User: My target is cellular retinoic acid-binding protein 1, a carrier of retinoic acid inside cells, and my binder is a nanobody.

Target: MSVDYNGTWDFVSSVNFEGYMVALGIDFATRKIASLLKTQKVIKQDGDSFTIKTVSTFKNYECSFKIGEEFMEKGLDGRTFQTVVNWENDKLVCVQRGGKKNRGWTHWIQGDELHLELSCEDQVCKQIYKRTG

Starting nanobody: EVQLVESGGGVVQPGGSLRLSCAASGFILIDYLISWVRQAPGKGPEWVSAITVKTNVTYYADSVKGRFTISRDNSKNTLYLQMNSLRPEDTALYYCAKDMFGYGDDSGLISSQGTLVTVSS

Predicted structure:
Amino acid sequence: MSVDYNGTWDFVSSVNFEGYMVALGIDFATRKIASLLKTQKVIKQDGDSFTIKTVSTFKNYECSFKIGEEFMEKGLDGRTFQTVVNWENDKLVCVQRGGKKNRGWTHWIQGDELHLELSCEDQVCKQIYKRTG
Amino acid sequence: EVQLVESGGGVVQPGGSLRLSCAASGFILIDYLISWVRQAPGKGPEWVSAITVKTNVTYYADSVKGRFTISRDNSKNTLYLQMNSLRPEDTALYYCAKDMFGYGDDSGLISSQGTLVTVSS
């Protein structure tokens, strides 16, 4: 594995985060607040073991996983679901099972950019982060 | 039982000031992000301001920046919205809302009434 996810990644842009949040069932006021929160991703990778910390001015979220091993995760909507992350080439592909169809995410790197695709039902949100450490 | 109760609304002339209060009972505000939202007659809701109560980070809609200030008094479990340089377009029912992050199946806090602000000459 030559792809290095380690580092600090600062928020650059988000497209259709509103649609993703509506699919999750997030209320109007919370969606407005969530759209204003700029997040930072701090990723620690040791082989196939990952810790992804999402940092904001409000709350921090952290998940740790090993590729191919199922784990329990709590999402933005407060639901708990069973998650597994696998490699697809150099991409981290996540499937989240528990109540919502087509829920998952994909992370991949292009140069100094970390790309994130969030999906739920028919909605896809695309985010870009930039390495800053 | 959790509640948010708004007060401080009234009638004021353009250029005037009002201070709104949002008092919480049944929960402690510090763990939440709280918003002020307004709704003019016949229109949809408009987000006005928010505060991360623990870290005291504030957010404002462009339409109110420089005129409105959100603040908190943790000893009274209360938020405030100081509204200065009021304009007729600020006329609305104002209410506060607790964030629902990670609490979608919670008992939920819903502003029950709000407080009416009328700006007219």
């Amino acid at each position: 594995m030559s792809v290095d996810y380690n580092g600090t990644w600062d928020f650059v842009s988000s497209v259709n985060f509103e649609g993703y949040m509506v699919a999750l069932g997030i209320d109007f006021a919370t969606r407005k607040i969530a759209s204003l929160l700029k997040t930072q991703k701090v990723i620690k990778q040791d082989g196939d073991s990952f810790t992804i910390k999402t940092v904001s001015t409000f709350k921090n979220y952290e998940c740790s996983f090993k590729i191919g091993e199922e784990f329990m995760e709590k999402g933005l909507d407060g639901r708990t679901f069973q998650t597994v992350v696998n490699w697809e080439n150099d991409k981290l592909v996540c499937v989240q099972r528990g109540g919502k169809k087509n829920r998952g995410w994909t992370h991949w790197i292009q140069g100094d950019e970390l790309h994130l695709e969030l999906s739920c039902e028919d909605q896809v949100c695309k985010q870009i982060y930039k390495r800053t450490g | 039982e959790v509640q948010l109760v708004e007060s401080g609304g009234g009638v004021v002339q353009p250029g005037g000031s009002l201070r709104l209060s949002c008092a919480a009972s049944g929960f402690i505000l510090i763990d939440y992000l709280i918003s002020w939202v307004r709704q003019a007659p016949g229109k949809g809701p408009e987000w006005v301001s928010a505060i991360t109560v623990k870290t005291n980070v504030t957010y404002y809609a462009d339409s109110v920046k420089g005129r409105f200030t959100i603040s908190r008094d943790n000893s009274k479990n209360t938020l405030y919205l100081q509204m200065n340089s009021l304009r007729p377009e600020d006329t609305a029912l104002y209410y506060c809302a607790k964030d629902m992050f990670g609490y979608g199946d919670d008992s939920g806090l819903i502003s029950s009434q709000g407080t009416l602000v009328t700006v007219s000459s």

What is the site like?

Reply: It spans a helical stretch of the target, including F28, T30, I33 and L36, and loops bearing T57, F58 and L76. Numbering is sequential along each chain, with no antibody scheme. All structures and outcomes here are computed predictions, not assay measurements.

User: Binder Y59 lies against target L36 and L37 and hydrogen-bonds to T57. Tell me if Y59→I compromises binding.

Reply: Yes, predicted binding is severely compromised, and the variant has no reliable placement. Isoleucine probably lacks the ring's reach, and it cannot supply that hydrogen bond.

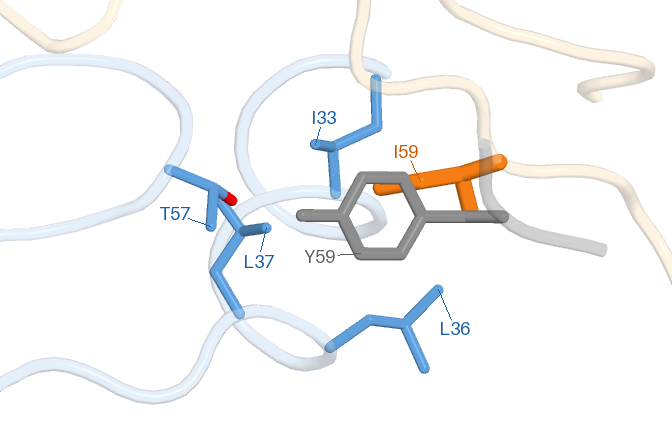
Y59→I near target I33, L36, L37 and T57, with the old side chain gray, the new one orange and target residues blue. The close-ups each come from a single predicted structure, whose polar contacts are dashed; the text counts only contacts that most of the models share.

User: I'm planning to introduce D31→T and Y32→R. Both old residues graze target F58, and D31 also grazes target K59. What happens to binding?

Reply: Predicted binding decreases sharply. No dependable pose emerges, and the two mutations' effects cannot be separated.

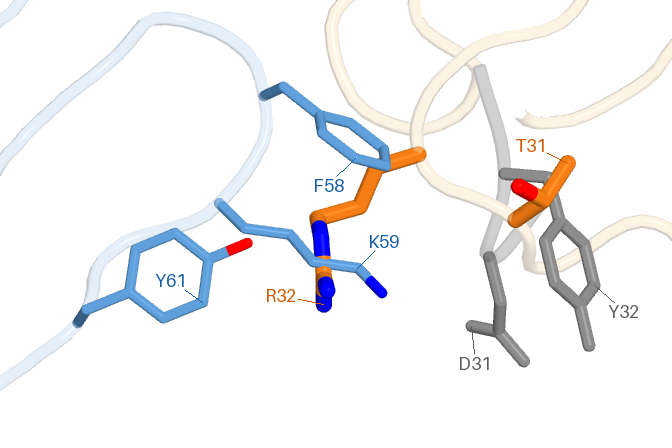
D31→T and Y32→R laid onto the earlier pose, near target F58, K59 and Y61.

User: Binder F101 nestles among target T30, I33, A34, F58 and L76, while G102 shares a backbone hydrogen bond with that leucine. Should F101→L with G102→Q bind worse than the working design?

Reply: Yes, it should bind worse. Its placement is uncertain, but leucine may underfill the hydrophobic pocket, or glutamine may disturb the neighboring backbone.

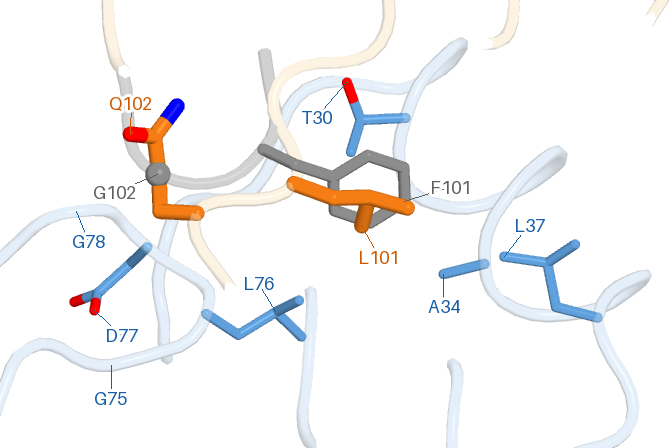
F101→L and G102→Q near target T30, A34, L37 and L76.

User: Is G102→N alone, at that backbone bond to target L76, an upgrade?

Reply: No, a large predicted downgrade, with no trustworthy pose. Glycine may permit a close approach or a backbone shape that a side chain hinders.

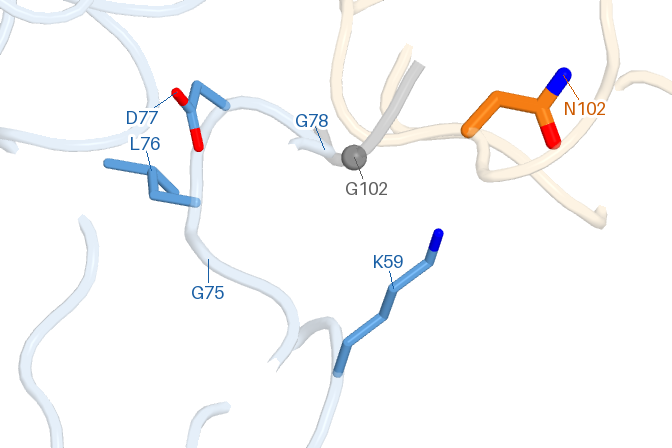
G102→N laid onto the earlier pose, near target K59 and G75 through G78.

User: Binder G104 only brushes target D77. Say what G104→Y does to the interaction.

Reply: Nothing notable; the modelled interaction holds. Tyrosine rests against target R79, apparently finding room but adding no benefit, so the working design remains the starting sequence.

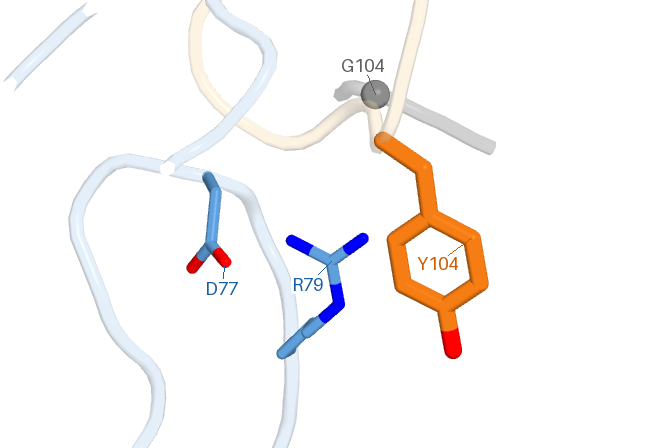
G104→Y near target D77 and R79.

User: Binder A50 sits against target I33. Tell me if A50→W compromises binding.

Reply: Yes, expected binding is badly compromised. The nanobody cannot be placed reliably, perhaps because tryptophan overcrowds a space suited to a methyl group.

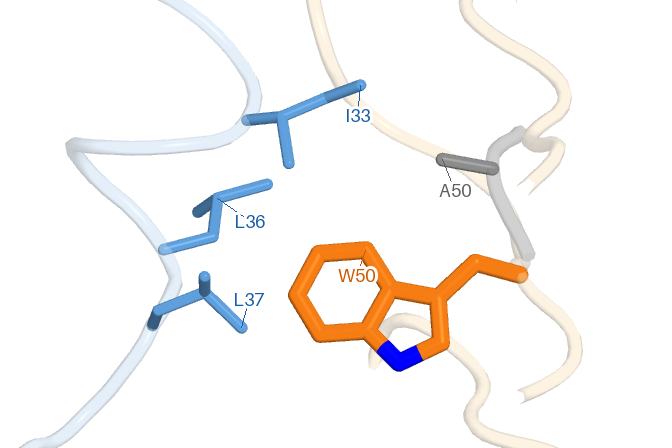
A50→W near target I33, L36 and L37.

User: I'm planning Y32→N, where the tyrosine lightly touches target F58. What happens to binding?

Reply: Predicted binding falls steeply, leaving no clear pose. So light a contact doesn't explain the loss; the ring might instead support the binder's own loops.

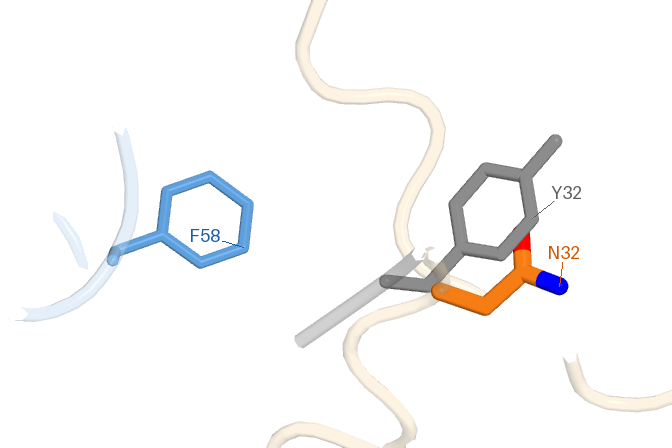
Y32→N near target F58.

User: Binder Y59 meets target L36, L37 and T57, and G102 bonds to target L76. Should Y59→H with G102→H bind worse than the working design?

Reply: Yes, far worse by prediction, and the pose is unresolved. Either mutation could be responsible, since both positions suffer from single substitutions in earlier rounds.

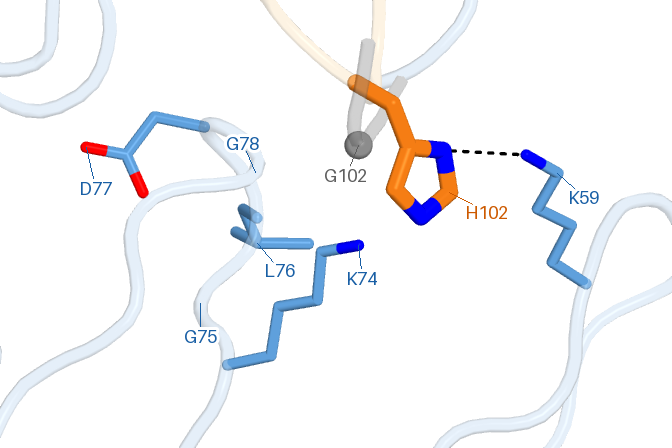
G102→H near target K59 and K74 through G78.

User: Binder M100 leans on target D27, and its backbone hydrogen-bonds to target T30. Is M100→G an upgrade?

Reply: Yes, a predicted upgrade, and it enters the working design. The D27 contact goes, the backbone bond stays, and binder Y103 now settles against target Y61, G75 and L76. Removing the side chain may let the loop seat better.

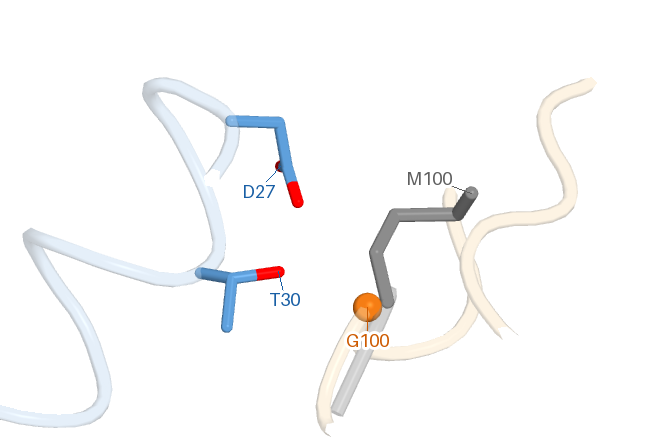
M100→G near target D27 and T30.

User: Alongside those Y103 contacts, binder G104 now makes a backbone hydrogen bond to target K74. Say what Y103→E with G104→Y does to the interaction.

Reply: It loosens the modelled interaction. Glutamate merely skims target D77 and G78, while tyrosine meets target R79 and the K74 bond disappears. Lost aromatic packing and a negative charge near D77 are plausible causes, though the missing bond may matter too.

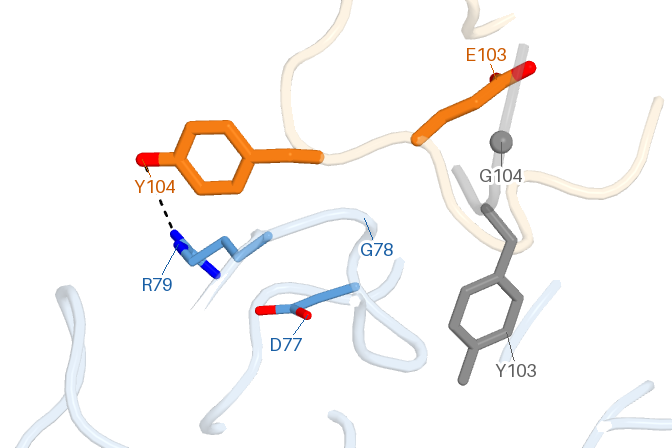
Y103→E and G104→Y near target D77, G78 and R79, with the old binder laid onto the new pose.

User: Binder Y103 contacts target Y61, G75 and L76, and binder L109 contacts target D27. Tell me if Y103→F with L109→G compromises binding.

Reply: It doesn't; it strengthens predicted binding, and both mutations join the working design. Phenylalanine keeps the ring's contacts, glycine hardly reaches D27, and binder V37 gains contact with target F28. The hydroxyl seems dispensable, and shedding leucine may ease the helix's approach, but neither earns the credit alone.

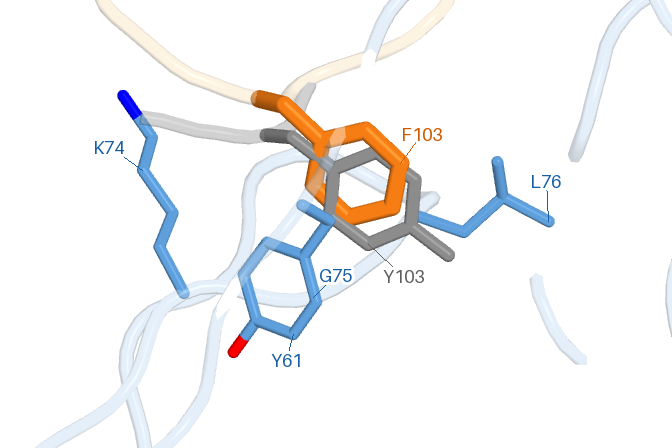
Y103→F near target Y61, K74, G75 and L76.

User: I'm planning T52→I, where threonine rests on target F58. What happens to binding?

Reply: Predicted binding increases, so the working design takes this mutation too. Isoleucine contacts target T57 as well as F58, and binder W47 gains contact with target I33. A larger, nonpolar branched side chain probably covers this patch better.

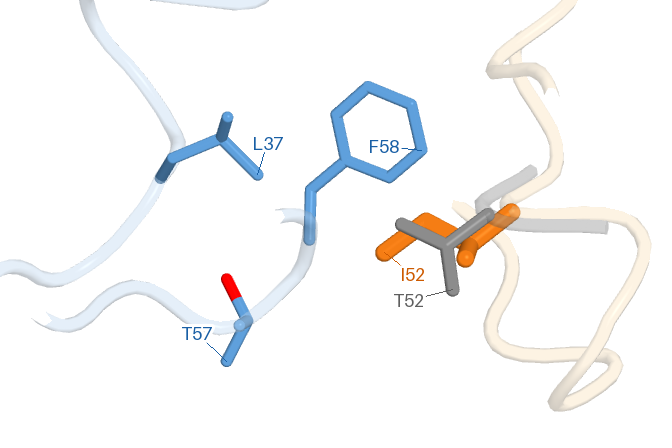
T52→I near target L37, T57 and F58.

User: Binder L33 touches target I33 and F58, and binder D99 also touches F58. Should L33→I with D99→L bind worse than the working design?

Reply: Yes, it should bind much worse. The new isoleucine keeps the same partners, but L99 leaves F58 for target A29, T30 and I33. That shift may unsettle the loop, although the altered branching at binder position 33 could also contribute.

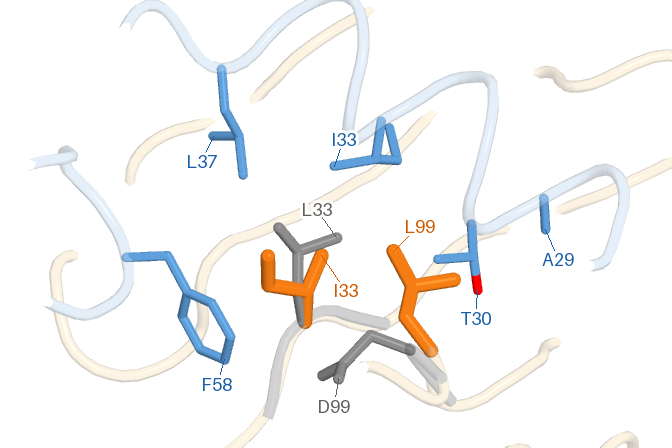
L33→I and D99→L near target A29, T30, I33, L37 and F58.

User: Binder D31 now has a backbone hydrogen bond to target K59, and S107 just grazes target K74. Is D31→M with S107→E an upgrade?

Reply: No, more of a predicted sidegrade, and it isn't kept. Methionine only brushes target F58 and K59, and glutamate finds no lasting partner. The K59 bond may therefore contribute little.

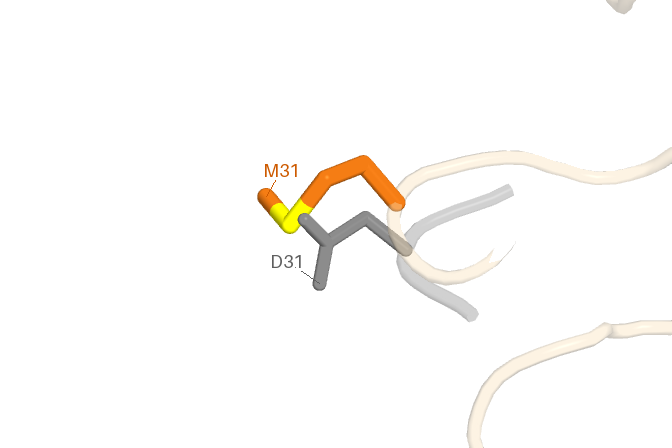
D31→M, with no target residue close enough to draw.

User: Binder G109 has only a glancing contact with target D27. Say what G109→K does to the interaction.

Reply: Nothing notable; the computed interaction holds, and glycine stays. Lysine makes no steady target contact, so it apparently forms no useful salt bridge with D27.

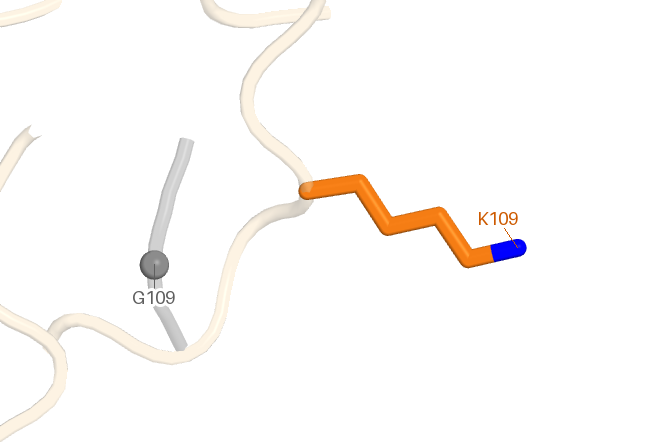
G109→K, with the old binder laid onto the new pose and no target residue close enough to draw.

User: Binder D31 and G100 hydrogen-bond through their backbones to target K59 and T30, respectively. Tell me if D31→G with G100→L compromises binding.

Reply: Yes, predicted binding is heavily compromised. G31 loses its bond and only skims target F58, while L100 keeps its bond and presses against target D27 and T30. Bulk at 100 may hinder seating, as methionine seems to, but glycine at 31 could also slacken its own loop.

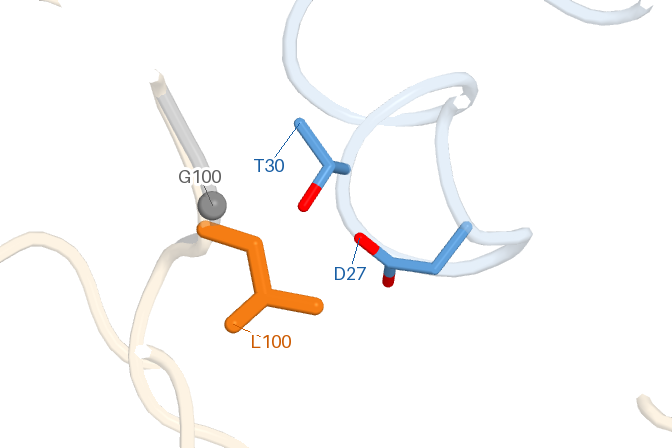
G100→L near target D27 and T30.

User: Which design ranks highest overall?

Reply: The one carrying T52→I, M100→G, Y103→F and L109→G. Its predicted binding is far better than the start's, with moderate confidence in the modelled interface.

Final nanobody: EVQLVESGGGVVQPGGSLRLSCAASGFILIDYLISWVRQAPGKGPEWVSAIIVKTNVTYYADSVKGRFTISRDNSKNTLYLQMNSLRPEDTALYYCAKDGFGFGDDSGGISSQGTLVTVSS

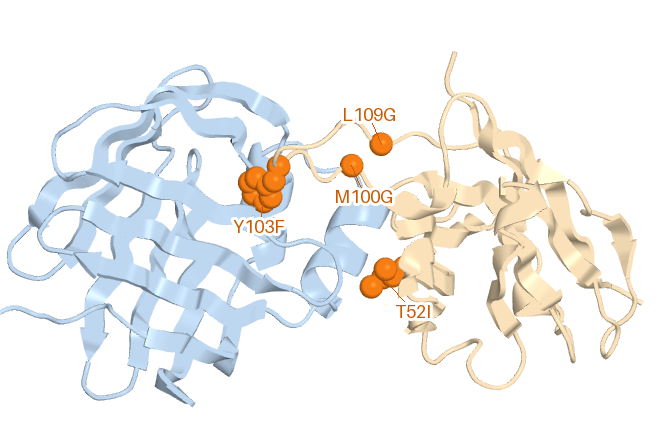
The final complex, with the target pale blue, the binder pale orange and side chains that differ from the start as orange spheres.

User: What does this target want from a binder?

Reply: The predictions favor well-fitted hydrophobic packing. Binder V37, P45 and W47 cover target F28, while binder L33, I52 and F101 gather around target F58. F101 also bridges the target's helix and L76 loop, and an aromatic ring at binder 103 meets target Y61.

They favor glycine at binder 100 and 102, whose backbones bond to target T30 and L76, and a small residue at 50, against target I33. They also favor keeping binder Y32 and Y59, though neither is a clear contact in the final model, and, more tentatively, D99. Binder 109 accepts glycine or lysine.

Avoid bulk at 50 and 100, side chains at 102, and trading away the rings at 101 and 103, remembering that the evidence for those two rings comes from paired mutations.